The target is the Mth938-like domain-containing protein from Neisseriaceae.

Target sequence: MDFVEQDLSQVLTVQSYRESVFEIDGKSYNYPIILGKQIFRLPEKQVADLTLESFQAALNAGATLIIIGTGTQHQFLPFIVQAQLSQHGVGVECMNTAAACRTLAMVQSEGRNVWAWLFN

Starting nanobody, numbered sequentially along the chain: EVQLQASGGGLVQAGGSLRLSCAASGRTSNIIRSAWFRQAPGKEREFVTAITGLNGKPSYTDSVKGRFTISRDNAKNTVYLEMNSLKPEDTAVYYCATQGPEDQTKPDEFDLQVYWGQGTQVTVSS

Computed backbone of the complex, before any changes:
Amino acid sequence: MDFVEQDLSQVLTVQSYRESVFEIDGKSYNYPIILGKQIFRLPEKQVADLTLESFQAALNAGATLIIIGTGTQHQFLPFIVQAQLSQHGVGVECMNTAAACRTLAMVQSEGRNVWAWLFN
Amino acid sequence: EVQLQASGGGLVQAGGSLRLSCAASGRTSNIIRSAWFRQAPGKEREFVTAITGLNGKPSYTDSVKGRFTISRDNAKNTVYLEMNSLKPEDTAVYYCATQGPEDQTKPDEFDLQVYWGQGTQVTVSS
């Protein structure tokens, strides 16, 4: 039994990200994911395709921050979508996916209600 | 890198109390989870308790629930273990551990790293 295998309810933690594969709770995900209360497949192909509706589950769950991992290269969320999220009281940060995993881990440790859209 | 210093162990009579401390130094801003483990003579190291971040919910192995309390002082980068109603079965070397992102991960990779402190002996006499 090791440190990370103990039962911590409702906190999904990315253990590693390398070669476009996420390791979470002993399982591998080789496709884009949404990480919130549980893991969903991310349906949009690129960051530019995201709209306010893309984040509805996070809004319904009371998220205060959305982290977007944009893959290997930094990409930008359209400004109109950022403004719409801000009107709902939700911050958004875009960064490459490895940086997003690091930021997500740190923000989760602070107890903040954060959701992540992680392109690989 | 994170360095951990555990302290507060000692000899106590059954039914007594002790408070262990685990002070972290180095790159402590990366710590996302802290835990206590213990190893009794002739036994494998076992999980005791963990706490995630400042507002994380603590968790406990069944044998210590209601008797042990983990807490964290973020200003001091210190995690505490309050041990009450101690039993001879609690006799062990107690280790603290932390987990957080690895500093030397390549820019396109991410890994969580575990750091261990040196143990502190707790002995509970009958």
């Amino acid at each position: 039994m090791d440190f990370v295998e103990q039962d911590l309810s409702q906190v999904l933690t990315v253990q590693s990200y390398r070669e476009s594969v996420f390791e979470i709770d002993g399982k591998s995900y080789n496709y884009p994911i949404i990480l919130g209360k549980q893991i969903f497949r991310l349906p949009e192909k690129q960051v530019a395709d995201l709209t306010l509706e893309s984040f509805q589950a996070a809004l319904n769950a009371g998220a205060t921050l959305i982290i977007i991992g944009t893959g290997t290269q930094h990409q930008f969320l359209p400004f109109i979508v950022q403004a719409q999220l801000s009107q709902h009281g939700v911050g958004v940060e875009c960064m490459n996916t490895a940086a997003a995993c690091r930021t997500l881990a740190m923000v989760q440790s602070e107890g903040r209600n954060v959701w992540a859209w992680l392109f690989n | 890198e994170v360095q951990l210093q555990a302290s507060g162990g000692g000899l106590v009579q059954a039914g007594g109390s002790l408070r262990l401390s685990c002070a972290a130094s180095g790159r402590t801003s990366n710590i996302i989870r802290s835990a206590w483990f213990r190893q009794a003579p002739g036994k494998e190291r076992e999980f005791v308790t963990a706490i995630t971040g400042l507002n994380g919910k603590p968790s406990y192995t069944d044998s210590v629930k209601g008797r042990f309390t983990i807490s964290r002082d973020n200003a001091k980068n210190t995690v505490y273990l309050e041990m009450n109603s101690l039993k001879p079965e609690d006799t062990a070397v107690y280790y603290c551990a932390t987990q957080g992102p690895e500093d030397q991960t390549k820019p396109d990779e991410f890994d969580l790293q575990v750091y261990w402190g040196q143990g502190t002996q707790v002995t509970v006499s009958s």

Every structure and every effect on binding described here was computed by a structure prediction model from its own scoring of the interface; nothing was measured.

The first variant was A35F. Ala35, in CDR1 of the binder, sat against the target's Phe3. The modelled interaction stayed about as strong as before, so the best design so far was still the starting one. Phe35 made no steady contact with the target, and the contacts don't explain why losing the touch on Phe3 cost nothing.

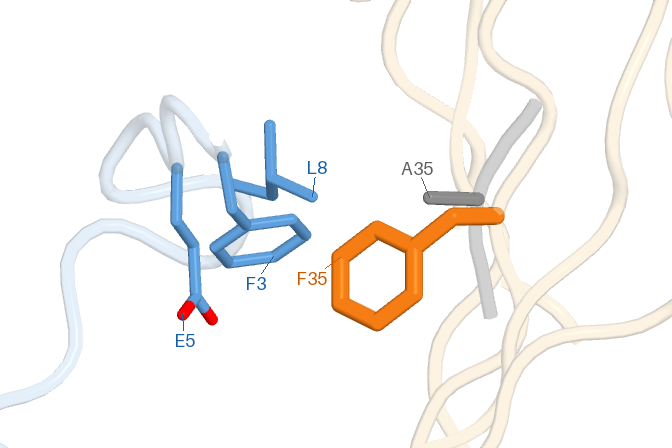
A35F in close-up, with the old side chain in gray, the new one in orange and the target's Phe3, Glu5 and Leu8 in blue. Here and below, any dashes link polar atoms that lie close in one sampled model; the description keeps to bonds found in a majority of the models.

Next came L54S, in CDR2. Leu54 only grazed the target's Ser109. This mutation was predicted to improve binding, and it was carried forward. In a somewhat shifted pose, Ser54 hydrogen-bonded to the target's Glu110 through both its backbone and its side chain, while the binder's Thr52 settled against Ser109. A likely reason is that a small polar residue suits the acidic Glu110 better than a greasy one.

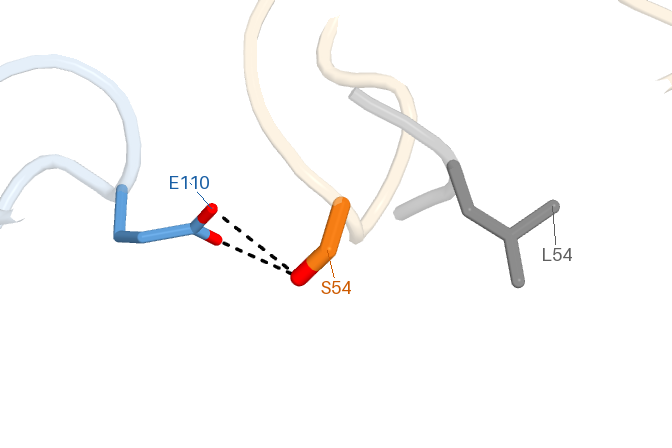
L54S in close-up, with the target's Glu110.

The third variant combined A35Y + A97G + P107K + L112K. Ala35 and Ala97 (CDR3) both touched the target's Phe3, Pro107 (CDR3) lightly brushed Asn96 and Ala98, and Leu112 (CDR3) shared a backbone-to-backbone hydrogen bond with Gln15. The combination was expected to reduce affinity severely, and the best design so far was kept. The model could not place the new side chains reliably, so there are no contacts to reason from, and the damage can't be pinned on any one of the four.

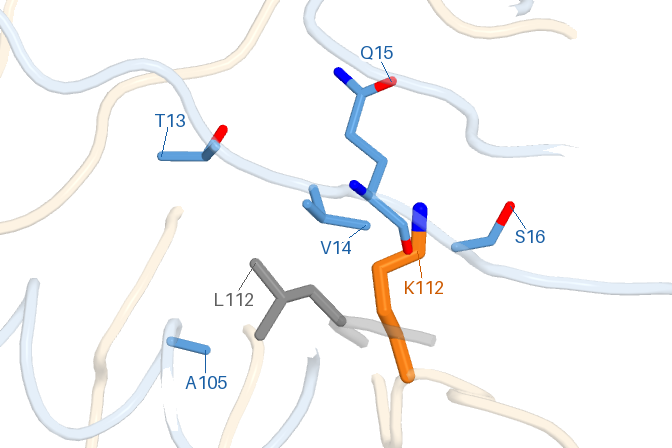
L112K in close-up, with the target's Thr13, Val14, Gln15, Ser16 and Ala105.

P101I followed, in CDR3. Pro101 lay against the target's Arg102. In silico the variant performed on a par with the best design so far, which was therefore retained. Ile101 moved its contact to the target's Ala105 and Met106, and the backbones of the binder's Pro107 and Glu109 each gained a hydrogen bond to Arg102. Those apparent gains brought no predicted benefit, and the contacts don't say why.

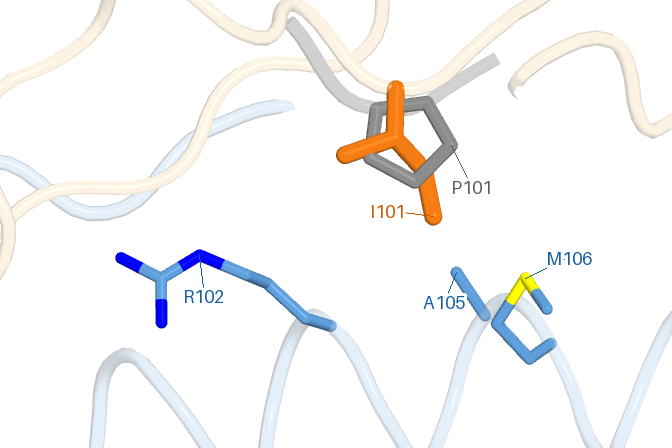
P101I in close-up, with the target's Arg102, Ala105 and Met106.

Then F110N was tried at the tip of the binder's contact through CDR3. Phe110 was nestled among the target's Val14, Ser16, Cys101, Arg102 and Ala105, and its backbone hydrogen-bonded with that of Tyr17. The modelled interaction became drastically weaker, so the mutation was dropped. No trustworthy placement emerged for Asn110. Asparagine is smaller and polar, so it probably could not replace the broad, greasy contact of the aromatic ring.

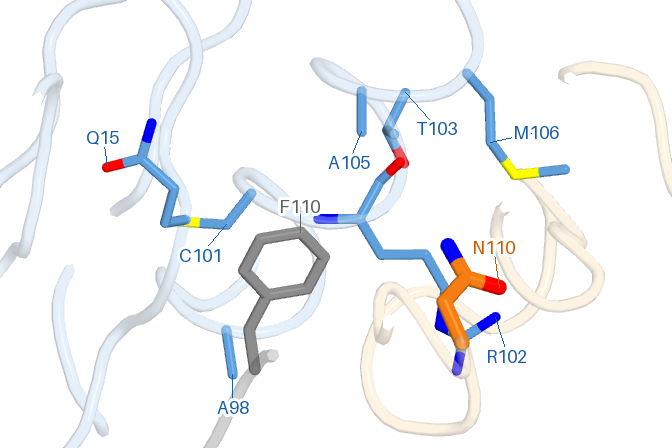
F110N in close-up, with the target's Gln15, Ala98, Cys101, Arg102, Thr103, Ala105 and Met106.

A50L changed a CDR2 residue that had no steady contact with the target. The predicted binding was essentially unchanged, and the best design so far stayed in place. Leu50 did reach the target's Gln6 and Asp7, the binder's Arg33 gained a hydrogen bond to Thr13, and its Ser59 touched Leu8. Perhaps a greasy side chain beside polar Gln6 and charged Asp7 has little to gain.

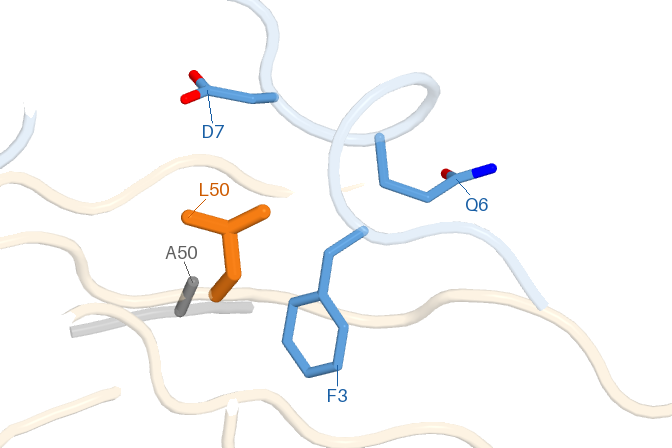
A50L in close-up, with the target's Phe3, Gln6 and Asp7.

The next variant joined I32T + G53V + N55V + F110I. Ile32 (CDR1) touched the target's Ala105, Met106 and Ser109; Gly53 and Asn55 (both CDR2) made only slight contact around Glu110, with Gly53 also near Ser109; Phe110 held the contacts already described. This set underperformed badly in silico and was set aside. Again the model offered no dependable placement, so the four mutations can't be separated.

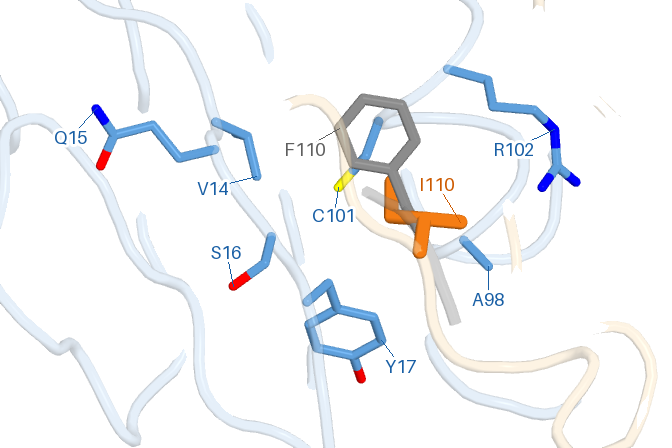
F110I in close-up, with the target's Val14, Gln15, Ser16, Tyr17, Ala98, Cys101 and Arg102.

N55S + K57R + D108R + D111E came next. Asn55 grazed the target's Glu110, Lys57 (CDR2) touched nothing steadily, Asp108 (CDR3) brushed Tyr17 and Ala98, and Asp111 (CDR3) formed a salt bridge with Arg18. Together they were predicted to improve binding, and all four were carried forward. The side chain of Arg57 now hydrogen-bonded to the backbone of the target's Ser109 and Glu110. Glu111 kept the salt bridge and added contact with Ser16, plausibly because it is longer than aspartate with the same charge. Ser55 and Arg108 still made only light contact, and the gain belongs to the set.

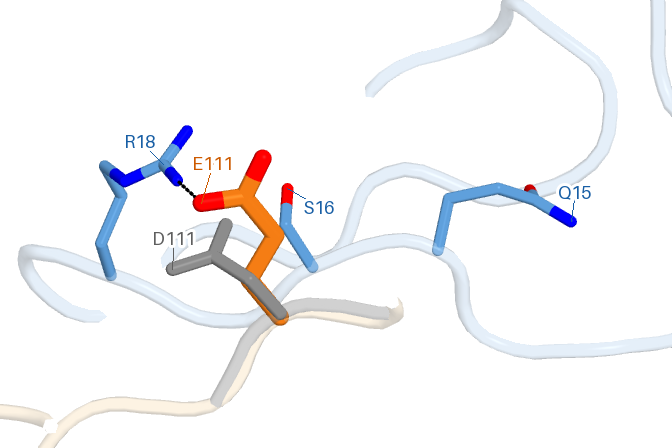
D111E in close-up, with the target's Gln15, Ser16 and Arg18.

Q99L tested a CDR3 residue lying against the target's Phe3. The mutation was expected to hurt binding greatly, and it was not kept. Leu99 merely grazed Val4, and the binder's Pro101 lost its contacts with Arg102 and Met106, although the backbone of Glu109 gained a hydrogen bond to Arg102. Losing the Phe3 contact probably contributed.

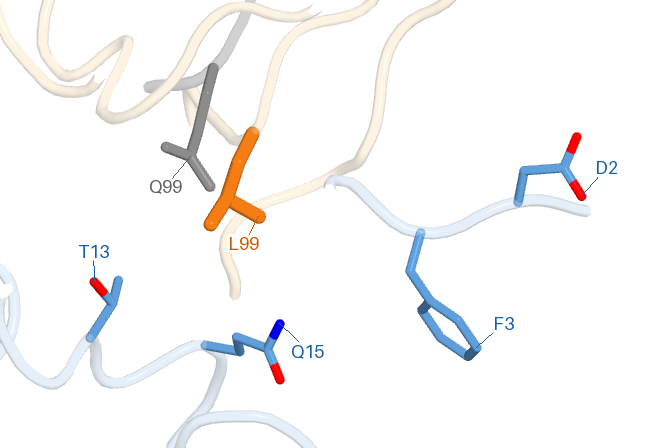
Q99L in close-up, with the target's Asp2, Phe3, Thr13 and Gln15.

P101I was then tested on the newer background, where Pro101 touched the target's Arg102 and Met106. This time it was predicted to impair binding, and proline stayed. Ile101 kept both contacts, and new ones appeared elsewhere: Glu109's backbone to Arg102, Phe110 to Ala105, and Trp116 to Met1. However, the binder's Ile32 lost Met106 and Arg57 lost its hydrogen bond to the backbone of Ser109, which may account for part of the drop.

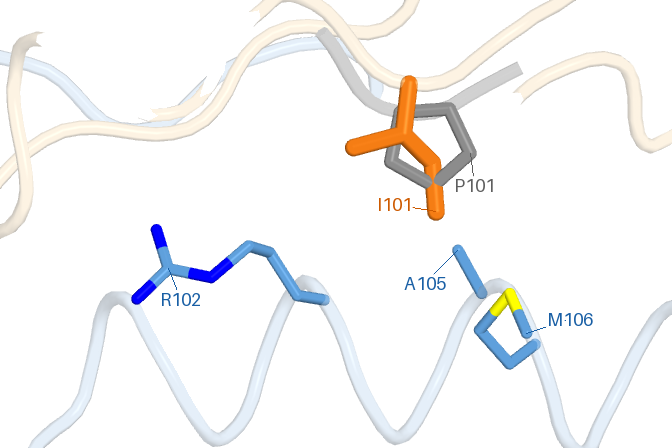
P101I on the newer background, with the target's Arg102, Ala105 and Met106.

Q99Y put an aromatic ring where Gln99 met the target's Phe3. The variant was far weaker in the model, leaving the best design so far as it was. Tyr99 sat against Val4 instead of Phe3, while Arg57 lost its bond to Ser109 and Pro101 its contact with Met106. As with leucine, the lost touch on Phe3 is a reasonable suspect.

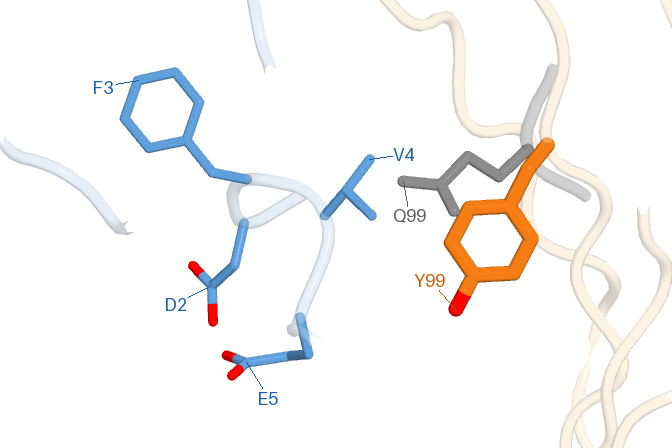
Q99Y in close-up, with the target's Asp2, Phe3, Val4 and Glu5.

A35K placed a long, charged side chain where Ala35 touched the target's Phe3. It was expected to reduce affinity sharply, and alanine was retained. Lys35 still touched Phe3 and even formed a salt bridge with Glu5, as did the binder's Arg33, and Ser55 gained a backbone-to-backbone hydrogen bond with Ser109. But Ser54 lost both hydrogen bonds to Glu110, and Thr52 left Ser109. The new charge pairs apparently didn't repay those losses.

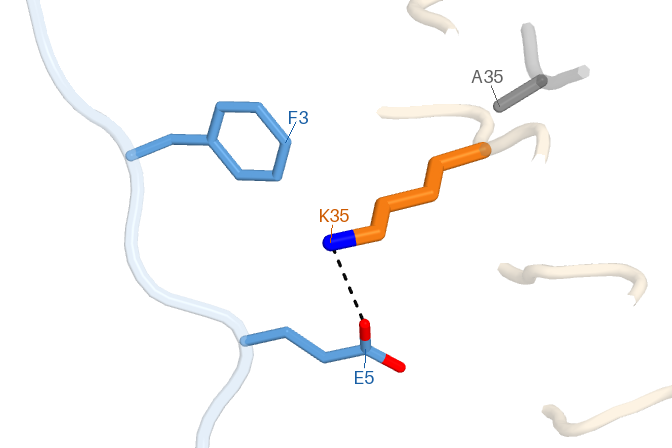
A35K in close-up, with the target's Phe3 and Glu5.

Another variant combined R33D + S59K + F110W + E111Q. Arg33 (CDR1) formed a salt bridge with the target's Asp7, Ser59 (CDR2) barely reached Asp7, Phe110 filled its usual place, and Glu111 paired with Arg18 while touching Ser16. The set greatly underperformed in silico and was rejected. The binder landed elsewhere on the target: Asp33 met Phe79, Lys59 met Ile80, Trp110 met Glu93, and Gln111 touched Phe76 and hydrogen-bonded to the backbone of Cys94. The swaps removed the charges behind both salt bridges, which may have loosened the original pose, though no single mutation can be blamed.

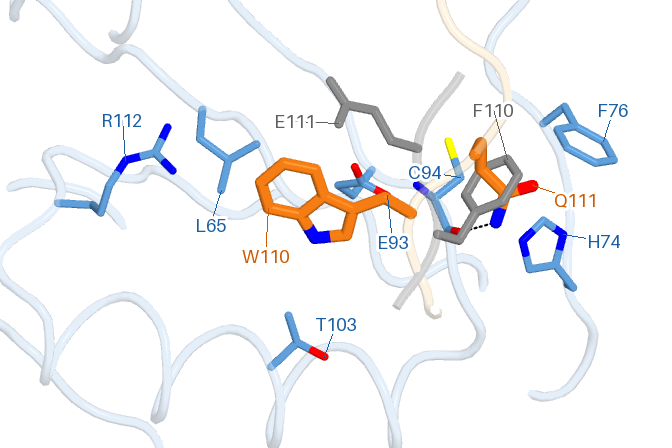
F110W and E111Q in close-up, with the target's Leu65, His74, Phe76, Glu93, Cys94, Thr103 and Arg112.

I32T + A50G + G53P + R57L followed. Ile32 touched the target's Ala105, Met106 and Ser109, Ala50 had no steady contact, Gly53 grazed Ser109 and Glu110, and Arg57 bonded to the backbone of those same two residues. Predicted binding was severely impaired, and none of the four was adopted. Thr32 reached only Ser109, and the other three new residues had no steady contact. Ser54 also lost its bonds to Glu110, and Glu111 its contact with Ser16. Leucine's side chain cannot hydrogen-bond as arginine's does, a probable part of the loss.

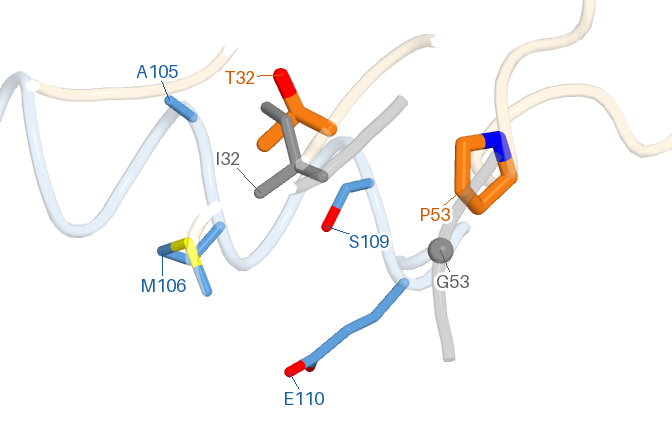
I32T and G53P in close-up, with the target's Ala105, Met106, Ser109 and Glu110.

The last variant was T52R + S55A + E111Y + L112V. Thr52 (CDR2) touched the target's Ser109, Ser55 grazed Glu110, Glu111 held Arg18 and Ser16, and Leu112 both touched Gln15 and shared a backbone hydrogen bond with it. The modelled interaction was much weaker, so the best design so far stood. Arg52 hydrogen-bonded to the backbone of Gln108, Ala55 rested on Glu110, and Val112 kept both of its predecessor's contacts. Tyr111 still touched Ser16 and Arg18 but, being uncharged, gave up the salt bridge. Ser54's bonds to Glu110 vanished as well, so the cause remains shared.

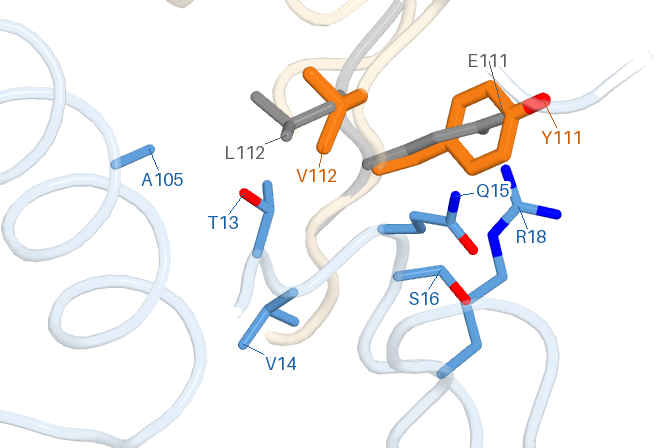
L112V and E111Y in close-up, with the target's Thr13, Val14, Gln15, Ser16, Arg18 and Ala105.

The overall best was therefore the starting nanobody with L54S + N55S + K57R + D108R + D111E, predicted to bind far better than the start.

Final design: EVQLQASGGGLVQAGGSLRLSCAASGRTSNIIRSAWFRQAPGKEREFVTAITGSSGRPSYTDSVKGRFTISRDNAKNTVYLEMNSLKPEDTAVYYCATQGPEDQTKPREFELQVYWGQGTQVTVSS

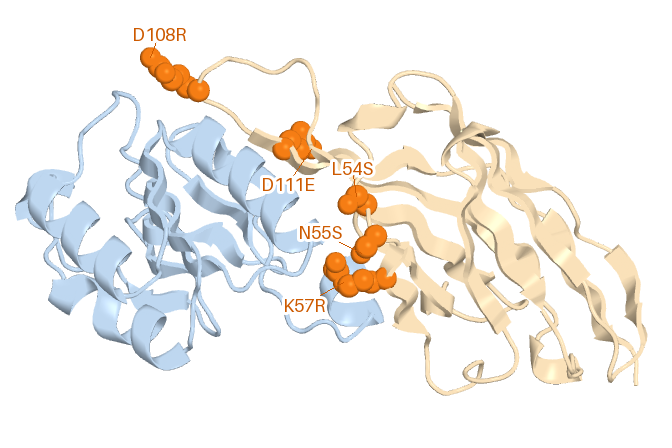
The whole final complex, with the target in pale blue, the binder in pale orange and the side chains that differ from the start as orange spheres.

For this target, the predictions favor a large aromatic residue at binder position 110, set among Val14, Ser16, Cys101 and Arg102. Asparagine alone was very costly there, while isoleucine and tryptophan failed only in combinations. Near the target's Phe3, they favor glutamine at 99, since leucine and tyrosine each did badly, and a small residue at 35: phenylalanine was tolerated, but lysine was not. Proline at 101 looks the safer choice, as isoleucine went from neutral to harmful when the background changed.

Around the target's Glu110, serine at 54 earned its place on its own. Arginine at 57 and glutamate at 111, facing Arg18, look sensible, but their support comes from combined changes, as does the case for keeping Ile32 and Arg33. The main things to avoid are shrinking Phe110, altering Gln99, and assuming that a new contact or salt bridge will make up for contacts lost elsewhere.